# Reading a nanobody interface on guanylate kinase

The starting design is a 126-residue nanobody that sits against a strand of a bacterial guanylate kinase and the helices and loops around it. All structures and binding effects here are model predictions, so experiments might show something different.

Target sequence: MSDTGRLIVFAAPAGAGKTTVIRAVRVRNPEWKFSCSATTRPPRPGEVHGQDYFFLTRPEFMQRVDAGAFLEYEEVHGNMYGTLKAIVDEALRNKNTMVLDLDVKGASNIKRHYPDALTIFIKPPSMEVLKQRLSKRGTDSPEVIHKRLERVEMEMAYMDKFDCIIVNNEIEQAVADVLRCVESKWPLA

Starting binder sequence: QVQLVESGGGLVQAGDSLRLSCAASGRTDSLLAAGWFRQALGKEREFVAVIIFFDDRTYYTDSVKGRFTISRDNAKNTVYLQMNSLKPEDTAVYYCARTTVVLVRLLQSEKAYDYWGQGTQVTVSS

Backbone model:
């Protein structure tokens, strides 16, 4: 049994299937908490504060930015999104396992603040497969596709800064590999 | 399910070269890295070399750096260990290992590997 809470941080380039792997892992481990973001976006019908997002007004969000309450934040299409430090700290205090779904820079920030966090990078099966997926998804211009590939290359450069690297070729194997990462970090005594 | 078969071991003299091969069969599409370990008589199994399949990045234990080269042929699902300038202290059973998970800080540990070959003997005489 863990003496403290556990953080499991996932990062992956677009097209690697991060969301699919996280969803499957959570089905197998329903007691694991998921870190929901704070956002200034208005809730949609059926969304629940504290479960889907922490819904804040823009002044409330910026007040927390000024107070240093976020581990990371960004603006996307006019709305702010961020990870509140208090939510992560509460999960650790309660000895929970918490899953974070972040980009490579966000994962690095978490590892800096929480050195005991387990960071998992999900690589694409190959660069060729990823290029095919990115090209087939849209009728994007060559410039947009090139920019996406540059982003992927930047993200792949973070790979060896992670504790664990897996691939999602087959979902059952990917889930088993995540659990092996977890067991490697926190062996069952 | 992955099966690993080593070959290429044998008896050689100090200063000789030898190349070990490790062919993988079965479900190999999720393999992300391969390593070589060795176990001398009366000693614990130790890390020799690893290759990470994504970028062919390699790491070696200090005692073999500059003399041994790990490489692979993806089309044949085969990993090689080229061993040059062999010394009597290189005498060991050599094991090939593969994994579907890269445990970045543990690649030199046996615990990082899912699949193991049966081993091949390398004997280096004076």
């Amino acid at each position: 049994m863990s003496d403290t809470g556990r953080l499991i941080v996932f990062a992956a380039p677009a097209g690697a299937g991060k969301t699919t792997v996280i969803r499957a892992v959570r089905v197998r481990n329903p007691e694991w908490k998921f870190s929901c973001s704070a956002t200034t976006r208005p809730p949609r019908p059926g969304e629940v504060h504290g479960q889907d997002y922490f819904f804040l007004t823009r002044p409330e969000f910026m007040q927390r930015v000024d107070a240093g309450a976020f581990l990371e934040y960004e603006e996307v299409h006019g709305n702010m999104y961020g990870t509140l430090k208090a939510i992560v700290d509460e999960a650790l205090r309660n000895k929970n396992t918490m899953v974070l779904d972040l980009d490579v820079k966000g994962a690095s920030n978490i590892k800096r603040h929480y050195p005991d966090a387990l960071t998992i990078f999900i690589k694409p099966p190959s660069m060729e497969v990823l290029k095919q997926r990115l090209s087939k998804r849209g009728t994007d211009s060559p410039e947009v596709i090139h920019k996406r590939l540059e982003r992927v290359e930047m993200e792949m450069a973070y790979m060896d800064k992670f504790d664990c690297i897996i691939v999602n070729n087959e979902i059952e194997q990917a889930v088993a590999d995540v659990l092996r990462c977890v067991e490697s970090k926190w062996p069952l005594a | 399910q992955v099966q690993l078969v080593e070959s290429g071991g044998g008896l050689v003299q100090a200063g000789d070269s030898l190349r070990l091969s490790c062919a993988a069969s079965g479900r190999t599409d999720s393999l992300l890295a391969a390593g070589w370990f060795r176990q001398a008589l009366g000693k614990e199994r130790e890390f020799v070399a690893v290759i990470i399949f994504f970028d062919d990045r390699t790491y070696y234990t200090d005692s073999v750096k500059g003399r041994f080269t790990i490489s692979r042929d993806n089309a044949k699902n085969t990993v090689y260990l080229q061993m040059n300038s062999l010394k009597p202290e290189d005498t060991a059973v050599y094991y090939c290992a593969r994994t579907t998970v890269v445990l970045v800080r543990l690649l030199q540990s046996e615990k990082a590997y899912d699949y193991w070959g049966q081993g091949t003997q390398v004997t280096v005489s004076s």

Numbering runs sequentially along each chain, without an antibody scheme.

The binder's CDR3 lies along the target strand, with V102 and V104 making backbone hydrogen bonds to target I165 and D163. Binder V101 and L103 rest between that strand and a helix, where binder T100 hydrogen-bonds to target D177 and binder D114 forms a salt bridge with target R180. CDR1 covers target I165 to V167 and reaches N169, while CDR2 meets target K123, M159 and D160.

## CDR3 and the target's charged surface

Let's talk about T100I+R105K. Binder T100 hydrogen-bonds to target D177, and binder R105 only grazes target D163. The pair is predicted to hurt binding badly, and the starting design stays.

The variant has no reliable pose, so its contacts cannot be read. Isoleucine lacks threonine's hydroxyl and would leave a carboxylate facing hydrocarbon. That is a plausible cost, although R105K may also contribute.

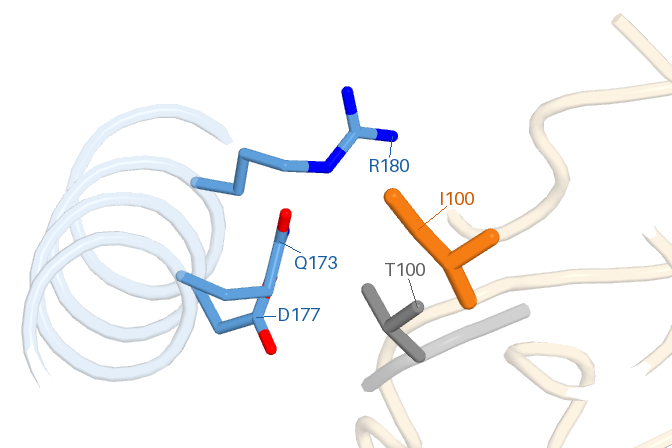
T100I near target Q173, D177 and R180, with the old side chain gray, the new one orange and target residues blue. In every panel, a dashed line is a polar contact in that particular model; some don't hold up in repeat predictions, and the text doesn't count them.

K111R changes a CDR3 residue whose backbone hydrogen-bonds to target R180. The predicted binding is about unchanged relative to the starting design, which is kept.

Arginine makes the same backbone bond. A contact through the main chain probably cares little which long, positive side chain is attached.

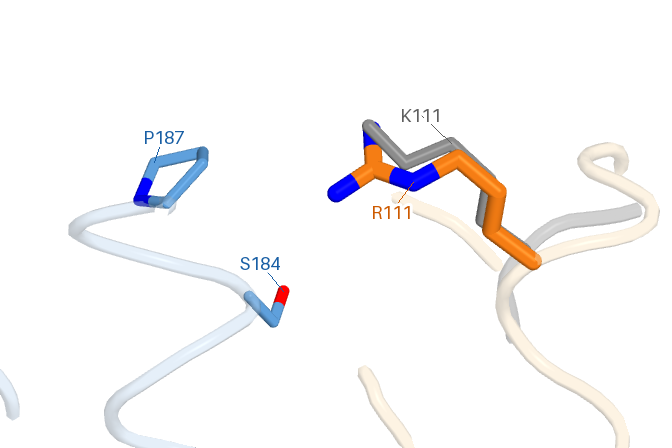
K111R with target S184 and P187.

D29Q+V104K alters both CDR1 and CDR3. The backbone of binder D29 bonds to target N169, while binder V104 pairs with the backbone of target D163 and leans on D163 and I165. In the prediction, the pair renders the binder neither more nor less potent, and it is not carried forward.

Q29 only brushes N169, and binder S30 loses its bond there. K104 keeps the backbone pairing, leaves I165 and reaches the backbone of target D160, while CDR2 contacts shift nearby. Gains and losses may cancel.

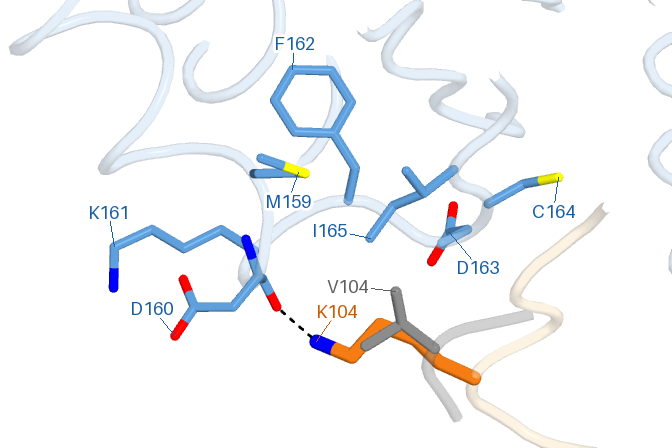
V104K beside the target stretch from M159 to I165.

D114N replaces the CDR3 aspartate that forms a salt bridge with target R180. Under this substitution, predicted affinity goes up, and the variant becomes the best design so far.

N114 rests against R180 without the charge pairing. Why might giving up a salt bridge help? The same target helix carries D177, so a neutral amide may keep contact with the arginine while avoiding repulsion from the acid.

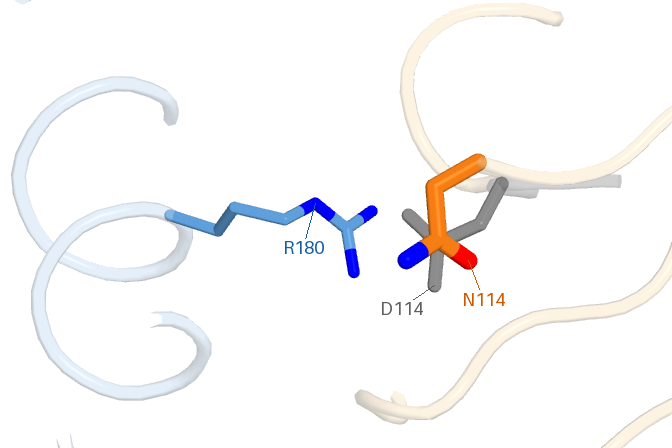
D114N beside target R180.

## CDR2 and the middle of CDR3

R57H+V101K is made with N114 in place. Binder R57 forms a salt bridge with target D160, and binder V101 nestles against target I166, D177 and R180. The pair is expected to leave the binder holding far less tightly, and it is dropped.

No dependable pose emerges. Lysine may be too long and too costly to bury where valine sits, even with an acid nearby. Histidine, being shorter than arginine and mostly neutral, could also forfeit the salt bridge.

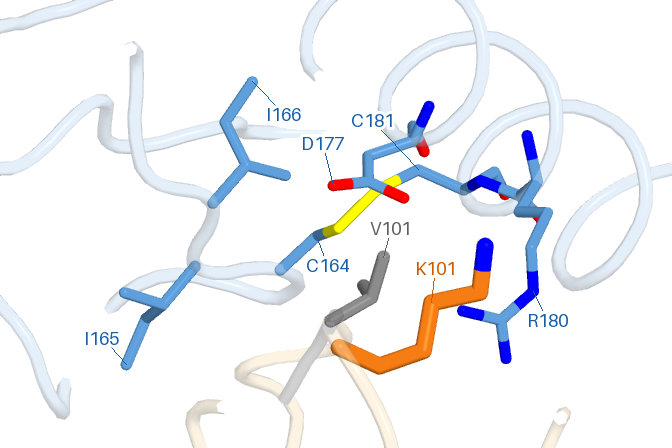
V101K laid onto the earlier design's pose, among target C164, I165, I166, D177, R180 and C181.

Let's talk about R57T+R105P. In the best design so far, these binder arginines form salt bridges with target D160 and D163, respectively. The substitutions hurt predicted binding severely and are not kept.

The binder again cannot be placed with confidence. Both positive charges disappear from an acidic patch, and proline restricts the backbone right beside the strand pairing. Either effect could matter.

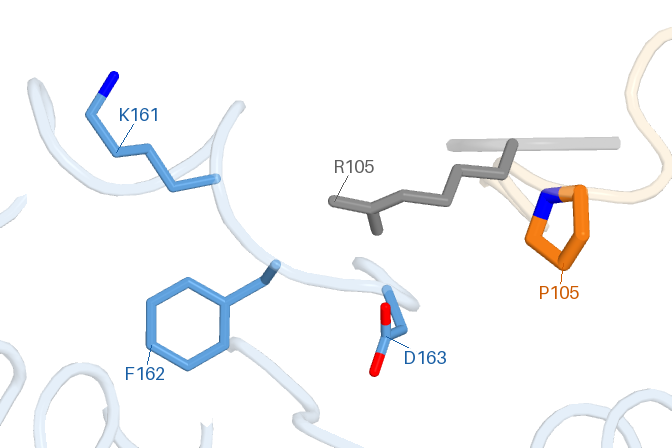
R105P near target K161, F162 and D163.

In D56G+L103I, binder D56 of CDR2 has no lasting target contact, while binder L103 lies against target C181 and S184. The binding prediction improves relative to the best design so far, and both substitutions join D114N.

I103 touches target C164 and S184, and G56 still has no steady partner. Isoleucine's branching may suit an extended strand, or glycine may help by removing a negative charge or relaxing CDR2. The gain comes although binder R57 loses its salt bridge and binder V104 leaves target I165, so contacts alone do not explain it.

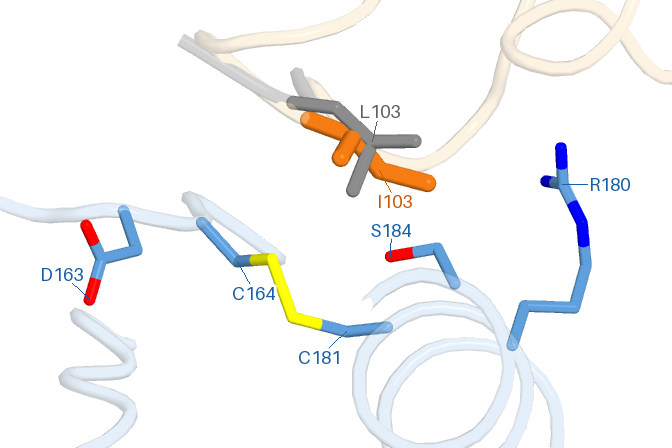
L103I among target D163, C164, R180, C181 and S184.

## The polar contacts around the paired strand

S30V+T100N changes two hydroxyl-bearing residues. Binder S30 hydrogen-bonds to target N169, and binder T100 now bonds to both Q173 and D177 on the target helix. The pair renders the binder far less potent in the model and is set aside.

V30 cannot donate a side-chain hydrogen bond and scarcely reaches N169, while N100 keeps D177 but loses Q173. Binder D29, F54 and I103 also shed contacts. This suggests that disturbing these small polar residues shifts the wider interface, though we cannot say which matters more.

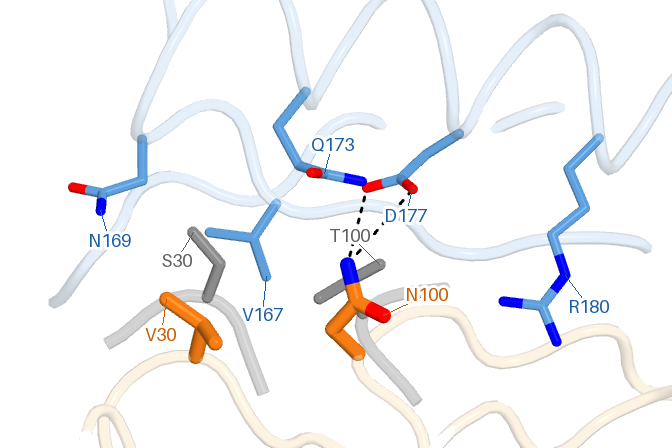
T100N and S30V with target V167, N169, Q173, D177 and R180.

Now take V104R+A112G. Binder V104 touches target D163 and pairs with its backbone, and the backbone of binder A112 bonds to target R180. Under these substitutions, computed affinity rises, and both are carried forward.

R104 preserves the pairing, lies against target D160 and hydrogen-bonds to the backbones of target M159, D160 and F162. Binder R57 regains its salt bridge, while G112 has no persistent contact. Arginine plausibly suits the exposed carbonyls where a helix ends, but the glycine may share the credit.

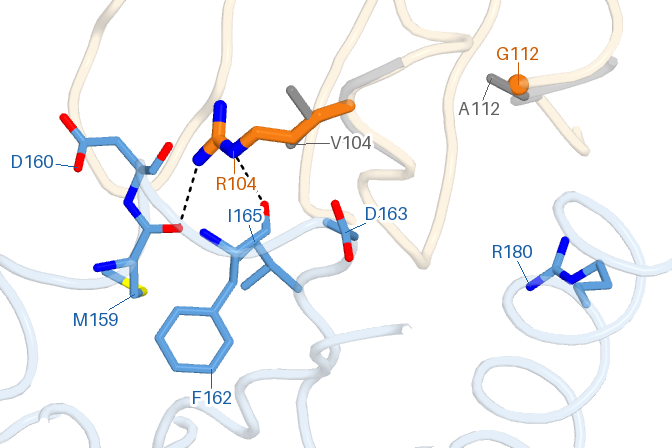
V104R and A112G with target M159, D160, F162, D163, I165 and R180.

F54L+I103P involves two hydrophobic contacts. Binder F54 covers target K123, M159 and I165, and binder I103 sits against target C164, C181 and S184. The prediction is that the pair leaves binding much looser, so neither is kept.

There is no trustworthy pose to inspect. Proline between the paired residues 102 and 104 would likely distort the binder's strand, and leucine offers less surface than the aromatic ring it replaces.

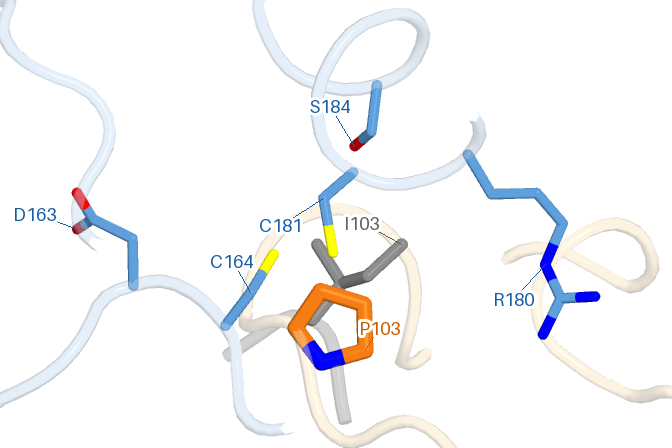
I103P near target D163, C164, R180, C181 and S184.

Let's talk about D29S+R57K. Binder D29 touches target N169 and bonds to it through the binder's backbone, while binder R57 pairs with target D160. Predicted binding hardly changes, and the best design so far stands.

S29 retains the backbone bond and K57 the salt bridge. Each replacement seems to supply the chemistry its position was using.

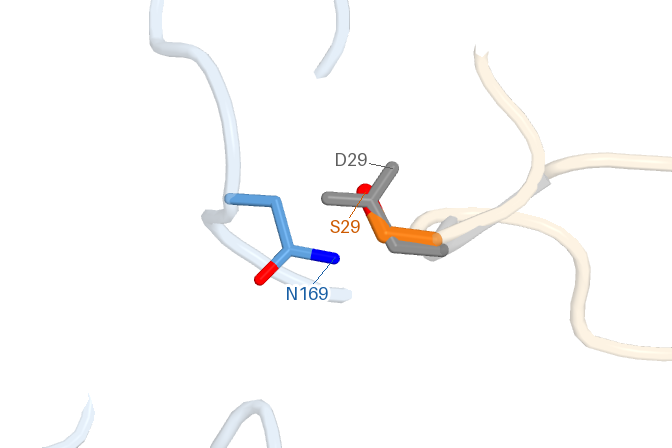
D29S beside target N169.

In T100S+R104G, binder T100 starts out bonded to target Q173 and D177, and binder R104 to the target backbone around D160. The computed binding is greatly weakened relative to the best design so far, and the pair is discarded.

S100 keeps its hydrogen bonds but no longer nestles against Q173. G104 keeps only the backbone pairing with target D163, and binder R57 loses its salt bridge. Lost side-chain contact and a floppier CDR3 are both reasonable explanations.

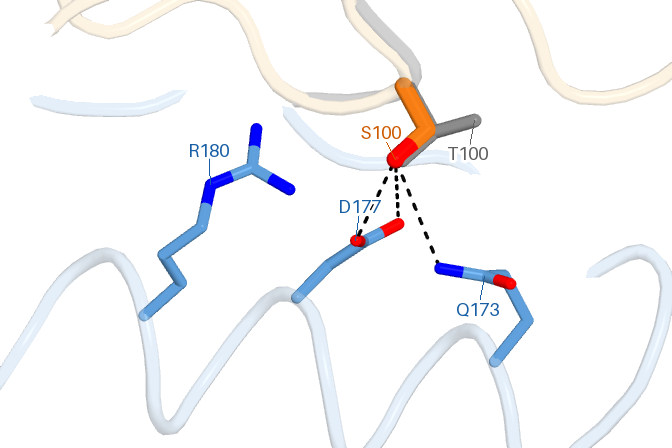
T100S with target Q173, D177 and R180.

R104N alone replaces the binder arginine that reaches the backbones of target M159, D160 and F162. It renders the modelled binder about as potent as before, and R104 stays.

N104 bonds to the F162 backbone and preserves the pairing with target D163, while binder R57 again loses its salt bridge. Apparently neither that bridge nor arginine's full reach is essential. This cautions against crediting the earlier gain to a positive charge at 104.

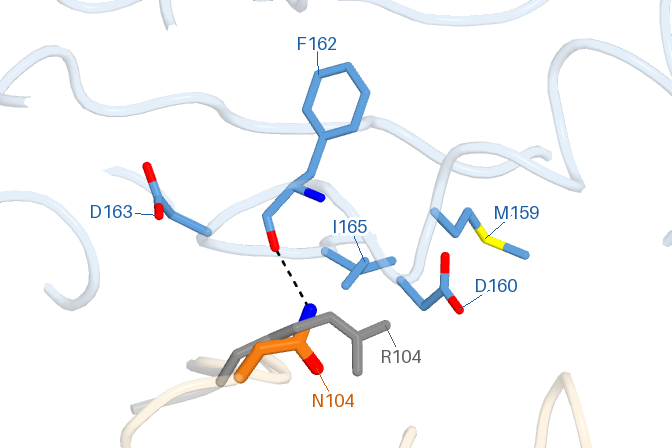
R104N with target M159, D160, F162, D163 and I165.

## The helix face and the hydrophobic strand

I103L+N114D restores two starting residues. Binder I103 contacts target C164, C181 and S184, and binder N114 rests on target R180. Under this pair, predicted affinity falls sharply, so I103 and N114 remain.

L103 touches the same residues as isoleucine. D114 recovers its salt bridge but sits close to the like charge of target D177, and binder D29 and T100 lose bonds to target N169 and Q173. This fits the repulsion proposed for D114, although leucine may add to the loss.

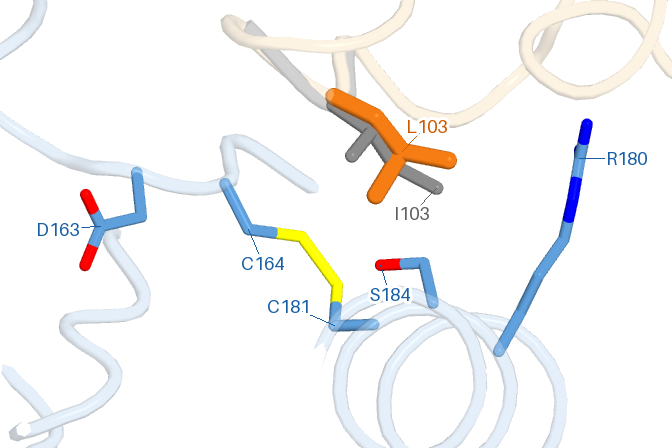
I103L among target D163, C164, R180, C181 and S184.

L32T+V102M acts on the target strand. Binder L32 covers target I165, I166 and V167, while binder V102 lies against I165 and pairs with its backbone. The pair is expected to leave the binder bound less tightly, and it is not adopted.

M102 keeps valine's contacts, but T32 only skims I165 and V167. Binder S30 also loses its bond to target N169, and binder F54 leaves target K123. The smaller, more polar threonine probably covers this hydrophobic patch poorly, though methionine's effect is not isolated.

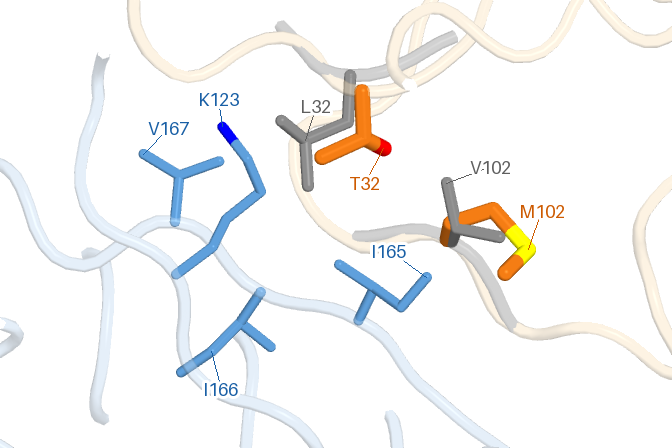
V102M and L32T with target K123, I165, I166 and V167.

## The interface as a whole

The best design overall carries D56G+L103I+V104R+A112G+D114N. It is predicted to bind far better than the starting design, with a confidently modelled interface.

Final binder sequence: QVQLVESGGGLVQAGDSLRLSCAASGRTDSLLAAGWFRQALGKEREFVAVIIFFDGRTYYTDSVKGRFTISRDNAKNTVYLQMNSLKPEDTAVYYCARTTVVIRRLLQSEKGYNYWGQGTQVTVSS

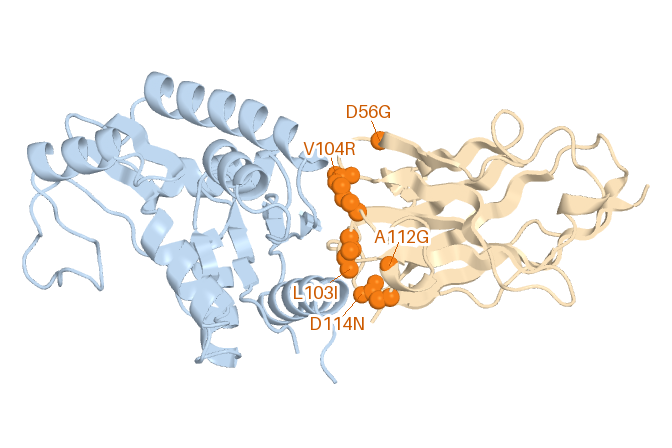
The final complex, with the target pale blue, the binder pale orange and side chains that differ from the start as orange spheres.

The predictions favor an extended CDR3 whose positions 102 and 104 pair with the backbone of target I165 and D163. Around that pairing they favor hydrophobic side chains: binder V101 and I103 between strand and helix, L32 over the strand, and F54 against target K123, M159 and I165.

At the polar edges, they favor binder T100 facing target Q173 and D177, binder S30 facing target N169, and a neutral N114 beside target R180, the only gain traced to a single substitution. Binder position 104 does comparably well with arginine or asparagine donating hydrogen bonds to the target backbone, and positions 29, 57 and 111 tolerate some change.

They argue against an aspartate at binder position 114. With less certainty, because these substitutions come in pairs, they also argue against proline at 103 or 105, glycine at 104, lysine at 101, a small polar residue at 32, and replacing T100.